# Mutating a nanobody against an acidic site on a DUF1871 protein

This site on a DUF1871 family protein from Bacillaceae posed a mixed chemical problem. Its loops and helices placed glutamates and an aspartate, which are costly to strip of water, right beside leucines and aromatic rings, which favor burial. A binder had to accommodate both on the same surface.

Target sequence: MKRLALPIVTKHINQWDPEYLLELGAPDDEYEYEIKQIVKAVLESKDEIEVAEAIQDTFRRAFDREYDYEECHTIAAKIWKELYE

Starting nanobody: EVQLVESGGGLVQPGGSLRLSCAASGRTISNYPFGWFRQAPGKGRELVASISARRGRKYYPDSVEGRFTISRDNAKRMVYLQMNSLRAEDTAVYYCAAKEVGPGEPSEIYWGQGTQVTVSS

Modelled complex:
Amino acid sequence: MKRLALPIVTKHINQWDPEYLLELGAPDDEYEYEIKQIVKAVLESKDEIEVAEAIQDTFRRAFDREYDYEECHTIAAKIWKELYE
Amino acid sequence: EVQLVESGGGLVQPGGSLRLSCAASGRTISNYPFGWFRQAPGKGRELVASISARRGRKYYPDSVEGRFTISRDNAKRMVYLQMNSLRAEDTAVYYCAAKEVGPGEPSEIYWGQGTQVTVSS
Repeated sequence: MKRLALPIVTKHINQWDPEYLLELGAPDDEYEYEIKQIVKAVLESKDEIEVAEAIQDTFRRAFDREYDYEECHTIAAKIWKELYE
Repeated sequence: EVQLVESGGGLVQPGGSLRLSCAASGRTISNYPFGWFRQAPGKGRELVASISARRGRKYYPDSVEGRFTISRDNAKRMVYLQMNSLRAEDTAVYYCAAKEVGPGEPSEIYWGQGTQVTVSS
């Protein structure tokens, strides 16, 4: 169901807050560019592994550091489950 | 742990400029997002600028956008707040804050002790 992808991805990415920008006080749309990329990836992916790789790649490009695959997979699994189960 | 010390506050006329510094000790800061906060008497503490770790993505609320600039110098373990076009409403104690990014349980936020900025004729 495509109608829920944006709010589901937004919720999980903002809860994850891997750069602690929201905790330091940035507004809830701080990650909106990354979230839009991940929404696109979620709707085009065959499985949660592809979503995890998209999360990892999107954040690496945005923040110039490596992200642990298993950490990204945990987030991807939560998004996938809520969206497609 | 990291310790933060702010400096650069003082008395300035409306329309003037000040540059605040936040010196970090104890660790390198490349993996630390930073924020500058201010607190006027009787008011809550509010964010006025933030900068992400490493590449340094910046955020400013509308009240200071275009007037304040946050920057970082990781080699010197310094974070700065350049404040231009200052107004009386900018009068406050300014604090820097930081938190380490990385795996594991998140640390608490580290706070400096603050530096006073007074904008008055």

All structures and binding outcomes here came from computation, and none was measured. Numbering runs sequentially along each chain and follows no antibody scheme. Each mutant was compared with its parent, the best design up to that point.

## K99I

K99I, in CDR3, was predicted to bind far worse. The binder's Lys99 had rested against the target's Tyr20 and formed a salt bridge with its Glu23. Isoleucine cannot pair with a carboxylate, which may have mattered in this parent, but the mutant had no reliable docking arrangement to inspect.

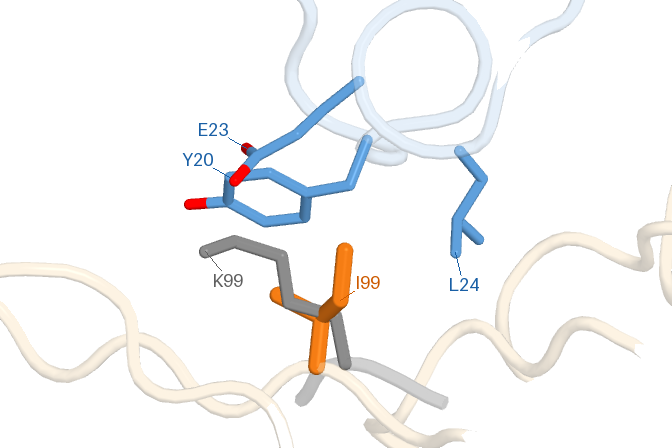
K99I near target Tyr20, Glu23 and Leu24, with the old side chain in gray, the new one in orange and target residues in blue. In every panel, a dashed line is a polar contact in that particular model; the text counts only contacts that most of the models share.

## R54S/E100K

R54S/E100K came out far behind in the prediction. Arg54 in CDR2 had lain against target Arg65, while Glu100 in CDR3 only grazed target Tyr20. The mutant could not be placed with confidence, and either the shortened side chain or the charge reversal could have been responsible.

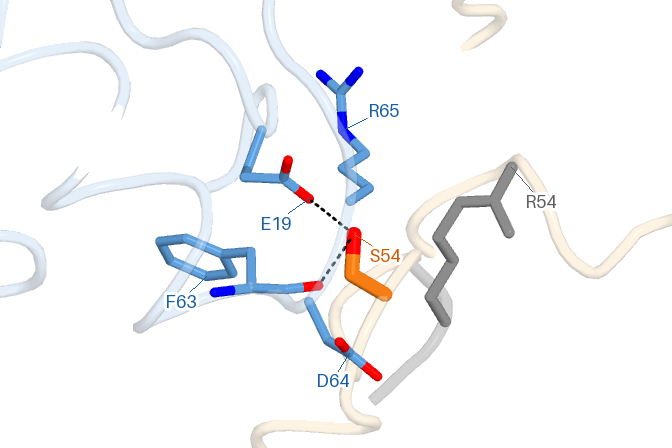
R54S with target Glu19, Phe63, Asp64 and Arg65.

## S52G

S52G brought a large predicted loss. Ser52 in CDR2 had nestled against target Leu21 and Phe63, and no convincing complex emerged without it. Glycine removes the side chain and frees the backbone, so it may have left a gap or loosened the loop.

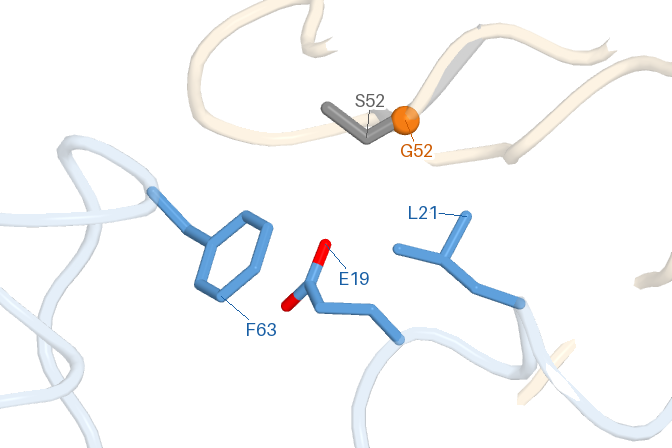
S52G laid onto the parent's pose, beside target Glu19, Leu21 and Phe63.

## R54N

With R54N, computed binding went down. The binder's arginine had lain along target Arg65, whereas asparagine only brushed target Phe63, Asp64 and Arg65. The shorter side chain probably lacked the reach to engage this loop, and it also gave up a positive charge near an acidic surface.

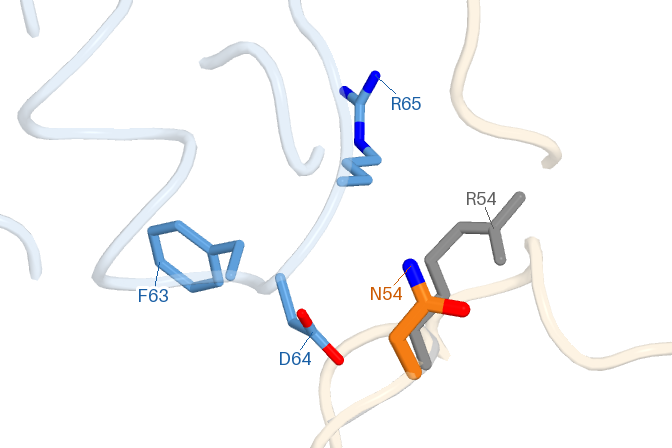
R54N facing target Phe63, Asp64 and Arg65.

## S52F/A53N

The CDR2 pair S52F/A53N was predicted to diminish binding sharply. The binder's Ser52 had fitted against target Leu21 and Phe63, with neighboring Ala53 just reaching target Glu19 and Phe63. The mutant's placement was uncertain. A phenyl ring may have been too big despite its hydrophobic neighbors, though the asparagine could also have contributed.

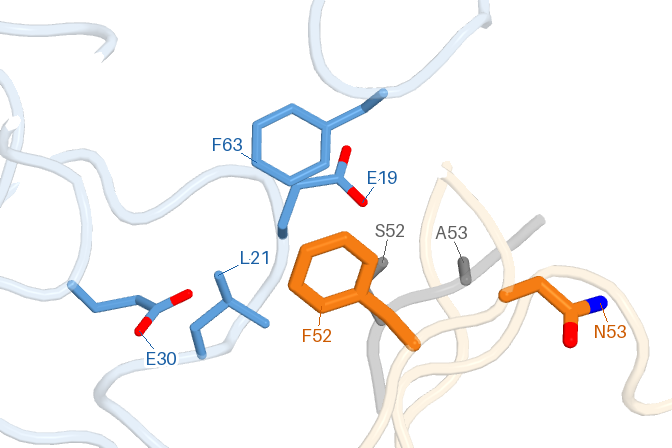
S52F/A53N among target Glu19, Leu21, Glu30 and Phe63.

## F34Y/Y59V

F34Y/Y59V was predicted to bind much worse, and gave no dependable complex. Phe34 in CDR1 had hardly touched target Leu24, but Tyr59 in CDR2 had covered target Ala26 and Pro27. Aromatic rings stack well on proline, so losing that ring was a plausible cause, although the mutations were not separated.

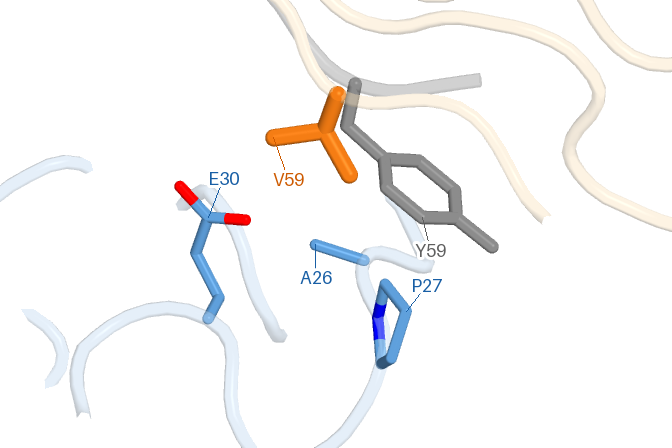
Y59V beside target Ala26, Pro27 and Glu30.

## F34L/A53K/I109Q

Computed binding fell steeply with F34L/A53K/I109Q. The binder's Phe34 and Ala53 had made only glancing contacts, while its Ile109 in CDR3 had leaned on target Glu23 and Leu24. A polar glutamine beside that leucine, or a long lysine in alanine's space, might have hurt, but no trustworthy structure was available to decide.

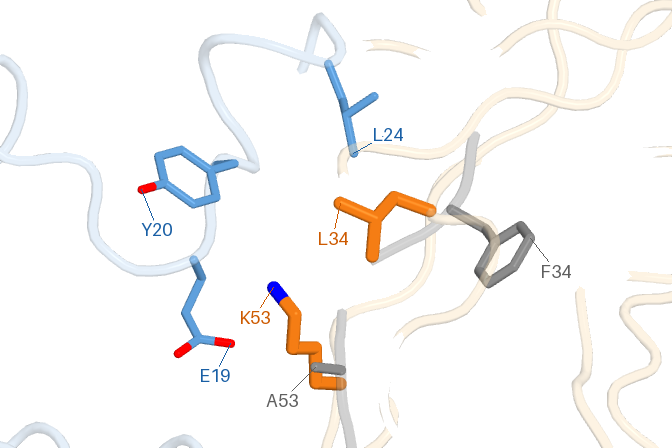
A53K and F34L overlaid on the parent's pose, with target Glu19, Tyr20 and Leu24.

## R57T

R57T produced a large predicted loss and left the docking unresolved. Arg57 in CDR2 had formed salt bridges with target Glu30 and Glu34, hydrogen-bonded to the backbone of that Glu30, and lain against target Phe63. Threonine has neither the charge nor the length for this, which likely explained the result.

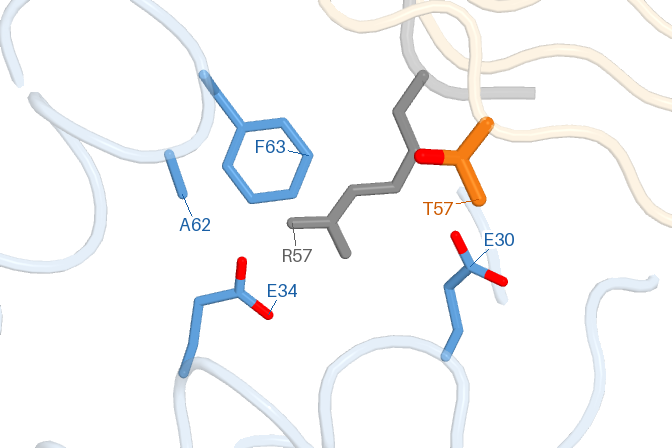
R57T with target Glu30, Glu34, Ala62 and Phe63.

## R55F

R55F finished far behind the parent in the prediction. Arg55 in CDR2 had made a salt bridge with target Asp64, and the mutant found no well-defined position. A bulky hydrophobic ring was probably a poor neighbor for that carboxylate.

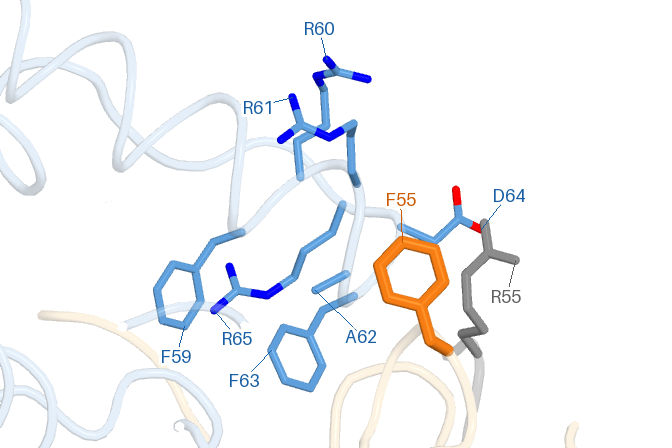
R55F laid onto the parent's pose, along the target stretch from Phe59 to Arg65.

## P33R

P33R, in CDR1, was predicted to bind far worse. The binder's Pro33 had sat against target Leu24, and with arginine there the complex was no longer credible. Although acidic target residues lay nearby, there may have been too little room for such a long, charged side chain.

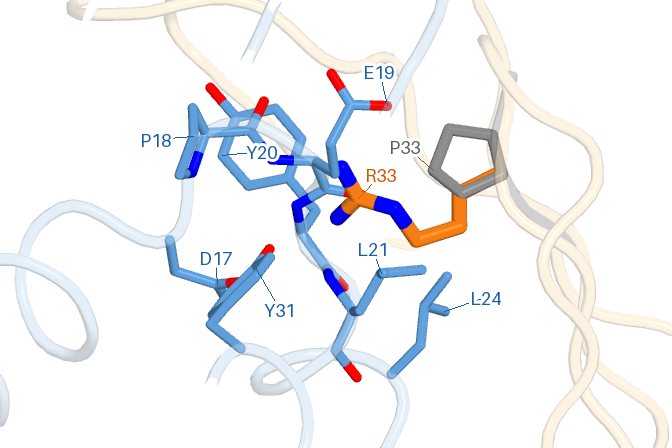
P33R overlaid on the parent's pose, near target residues including Glu19, Tyr20, Leu21 and Leu24.

## G102S

G102S sent computed binding sharply down, with no reliable placement. Gly102 in CDR3 had made no lasting contact with the target, so contacts did not explain the loss. The loop may have needed a backbone shape that glycine adopts more easily.

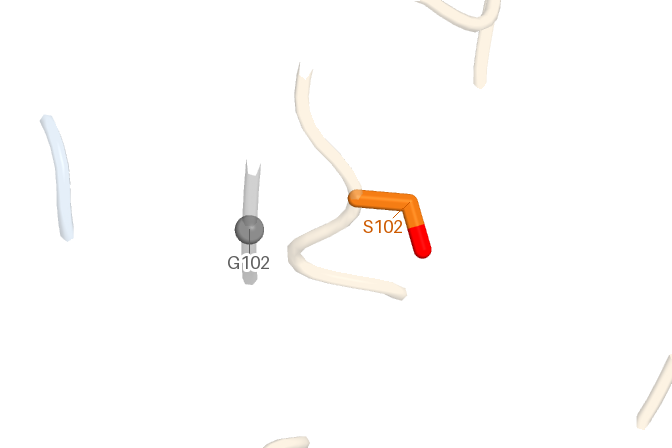
G102S laid onto the parent's pose, with no target residue close enough to draw.

## R55K/R57T

R55K/R57T came out far behind in the prediction, its binding mode unclear. Lysine kept the charge that the binder's Arg55 had offered target Asp64, but threonine could not replace the bridges from binder Arg57 to target Glu30 and Glu34. R57T had already caused a large predicted loss alone, so this said little about the lysine.

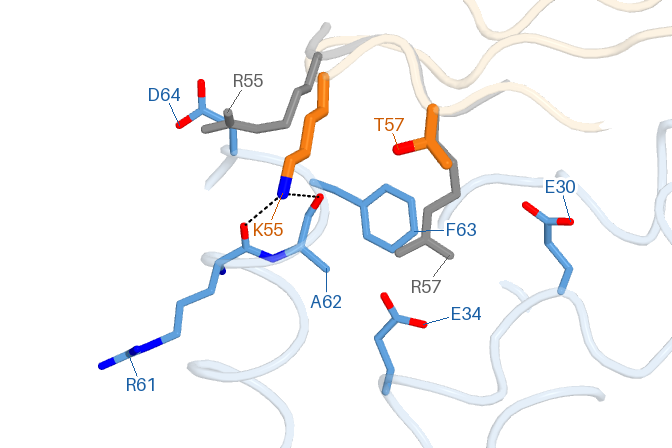
R55K/R57T with target Glu30, Glu34 and Arg61 through Asp64.

## P33A

P33A was predicted to bind far better. Where the binder's proline had pressed on target Leu24, alanine only skimmed target Glu19 and Leu24. The new contacts appeared in CDR2, where Arg55 gained a hydrogen bond to the backbone of target Arg61 and settled against target Phe63.

A smaller, less constrained residue at position 33 may have let the nanobody seat itself better, which would also fit the poor result with arginine. This mutant became the parent.

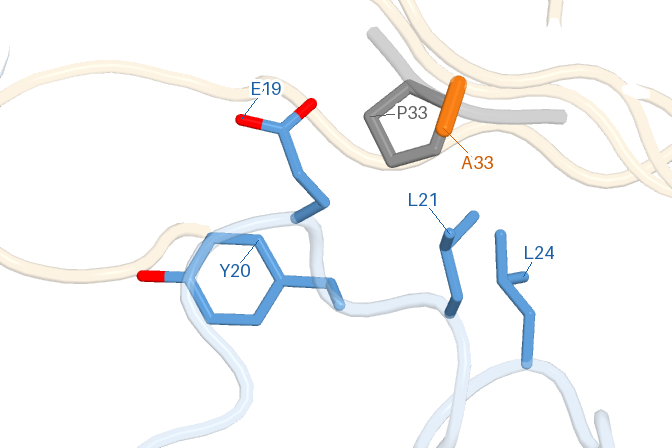
P33A beside target Glu19, Tyr20, Leu21 and Leu24.

## R55G/K99I

R55G/K99I, made on the P33A parent, gave a predicted gain. Glycine surrendered the contacts of binder Arg55 with target Arg61, Phe63 and Asp64. At binder position 99, isoleucine lost the salt bridge to target Glu23 but lay against that residue and target Tyr20 and Leu24, a sensible setting for a branched hydrocarbon.

Elsewhere, binder Arg54 came against target Asp64, and binder Arg57 added packing with target Glu30. The binder's Ser52, Pro106 and Ile109 lost their packing with target Leu21, Tyr20 and Glu23, respectively.

K99I alone had been a large predicted loss in the starting design, so its effect apparently depended on P33A, R55G or both. Neither new mutation could be credited separately, and both were carried forward.

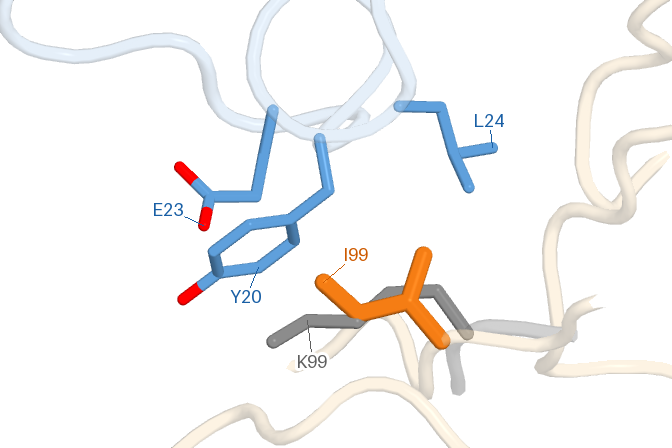
K99I with target Tyr20, Glu23 and Leu24.

## F34V/P103T/G104P

F34V/P103T/G104P was predicted to boost binding. The binder's Val34 only grazed target Leu24, as phenylalanine had. In CDR3, Pro103 had faintly touched target Glu71, and neither Thr103 nor Pro104 held a steady contact.

Farther along CDR3, however, Ser107 gained a backbone hydrogen bond to target Tyr20, while Ile99 drew away from target Glu23. Shifting the proline by one position may have reshaped the loop, though the valine could have mattered too. All three mutations passed into the new parent.

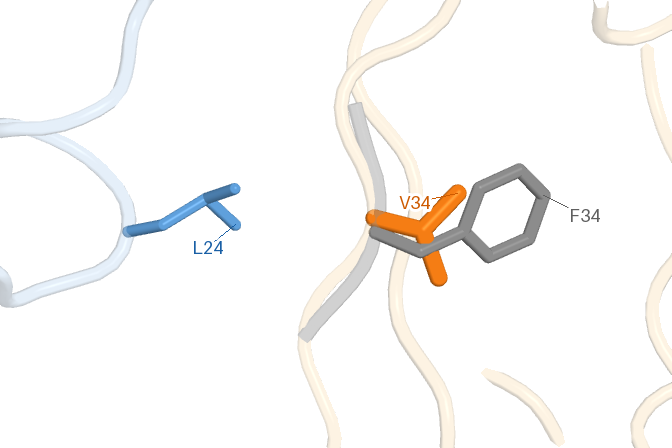
F34V near target Leu24.

## R57Q/Y59I/I99Y

With R57Q/Y59I/I99Y, computed binding dropped steeply and no convincing complex remained. Glutamine removed the charge that binder Arg57 had presented to target Glu30 and Glu34, and isoleucine removed the ring covering target Ala26 and Pro27. Tyrosine added bulk where binder Ile99 had met target Tyr20 and Leu24. Any of these could have contributed.

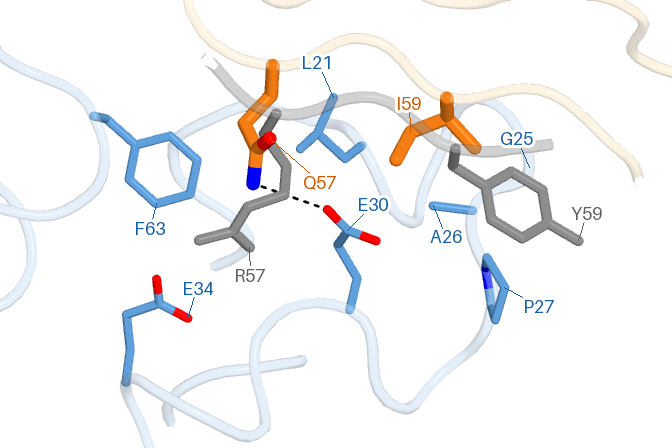
R57Q/Y59I with target residues including Ala26, Pro27, Glu30, Glu34 and Phe63.

## Y59R

Y59R was predicted to bind far worse. The binder's new arginine formed salt bridges with target Asp29 and Glu30, but abandoned the tyrosine's seat on target Ala26 and Pro27. CDR3 contacts shifted as well: Ser107 let go of target Tyr20 and Val101 of target Arg65, while Thr103 and Pro106 engaged target Tyr20 and Ile99 regained target Glu23.

The added ion pairs apparently did not repay what was lost, perhaps because surface charges are already well satisfied by water.

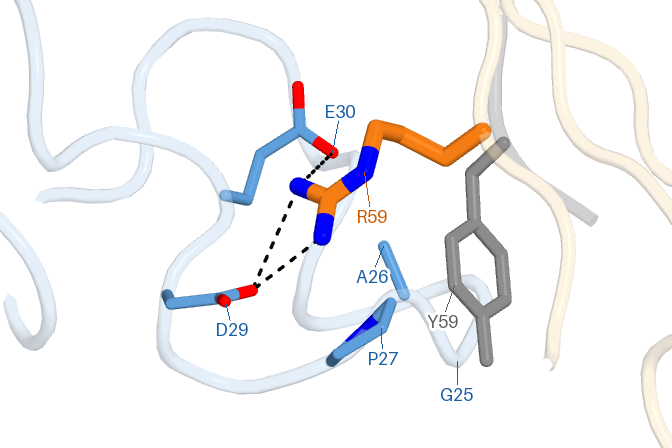
Y59R beside target Gly25, Ala26, Pro27, Asp29 and Glu30.

## S52G/I99L

S52G/I99L led to a large predicted loss and an uncertain placement. In the parent, binder Ser52 had touched target Phe63, and binder Ile99 had met target Tyr20 and Leu24. The earlier S52G result made glycine the likelier cause, leaving open whether leucine alone would be tolerated.

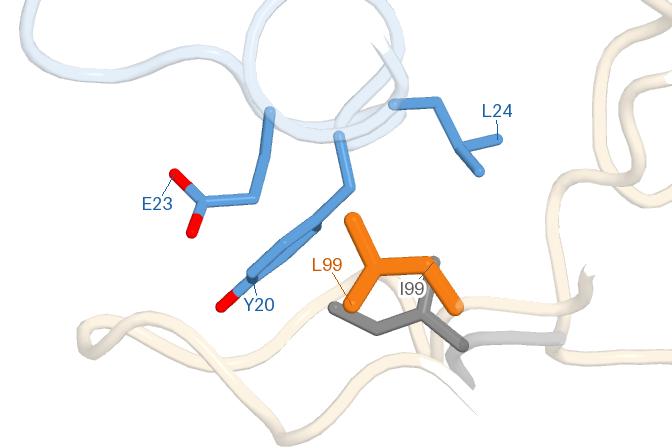
I99L near target Tyr20, Glu23 and Leu24.

## S52Y

S52Y came out far behind in the prediction, without a dependable docking arrangement. Tyrosine probably overfilled the space where the binder's serine had met target Phe63. Together with the glycine and phenylalanine mutants, this suggested a position that needed a side chain but had room only for a small one.

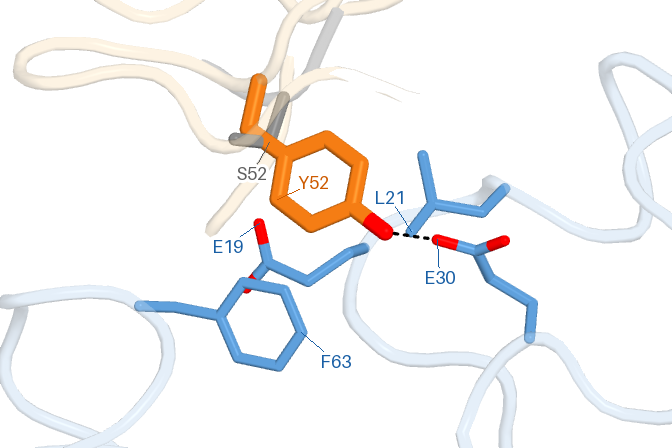
S52Y among target Glu19, Leu21, Glu30 and Phe63.

## What this target wanted from a binder

The best design carried P33A/F34V/R55G/K99I/P103T/G104P. It was predicted to bind far better than the starting nanobody, with a confidently modelled interface.

Final sequence: EVQLVESGGGLVQPGGSLRLSCAASGRTISNYAVGWFRQAPGKGRELVASISARGGRKYYPDSVEGRFTISRDNAKRMVYLQMNSLRAEDTAVYYCAAIEVGTPEPSEIYWGQGTQVTVSS

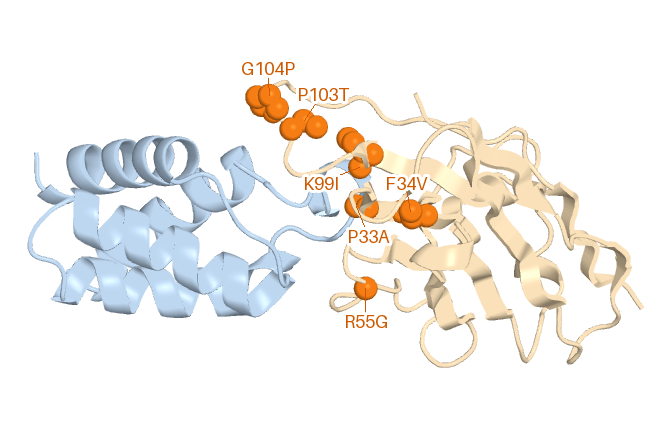
The whole final complex, with the target in pale blue, the binder in pale orange and side chains that differ from the start as orange spheres.

In CDR2, the predictions favored a long cation at position 57, where arginine paired with target Glu30 and Glu34 while lying against target Leu21 and Phe63. They also favored aromatic Tyr59 over target Ala26 and Pro27, small Ser52 against target Phe63, and far-reaching Arg54 beside target Asp64.

The rest of the favored interface relied mostly on hydrophobic binder side chains. Framework Phe37 and Leu47 covered target Leu24 and Gly25. In CDR3, Val101 met target Glu19 and Arg65, Ser107 made a backbone hydrogen bond to target Tyr20, and Ile99 lay on target Tyr20 and Leu24, though isoleucine came out ahead only alongside binder Ala33 and Gly55.

The predictions also preferred a small alanine at binder position 33 and glycine at 102. They argued against arginine at 33, glycine or an aromatic ring at 52, phenylalanine at 55, a neutral replacement at 57, and trading the ring at 59 for extra salt bridges, however inviting the acidic surface looked.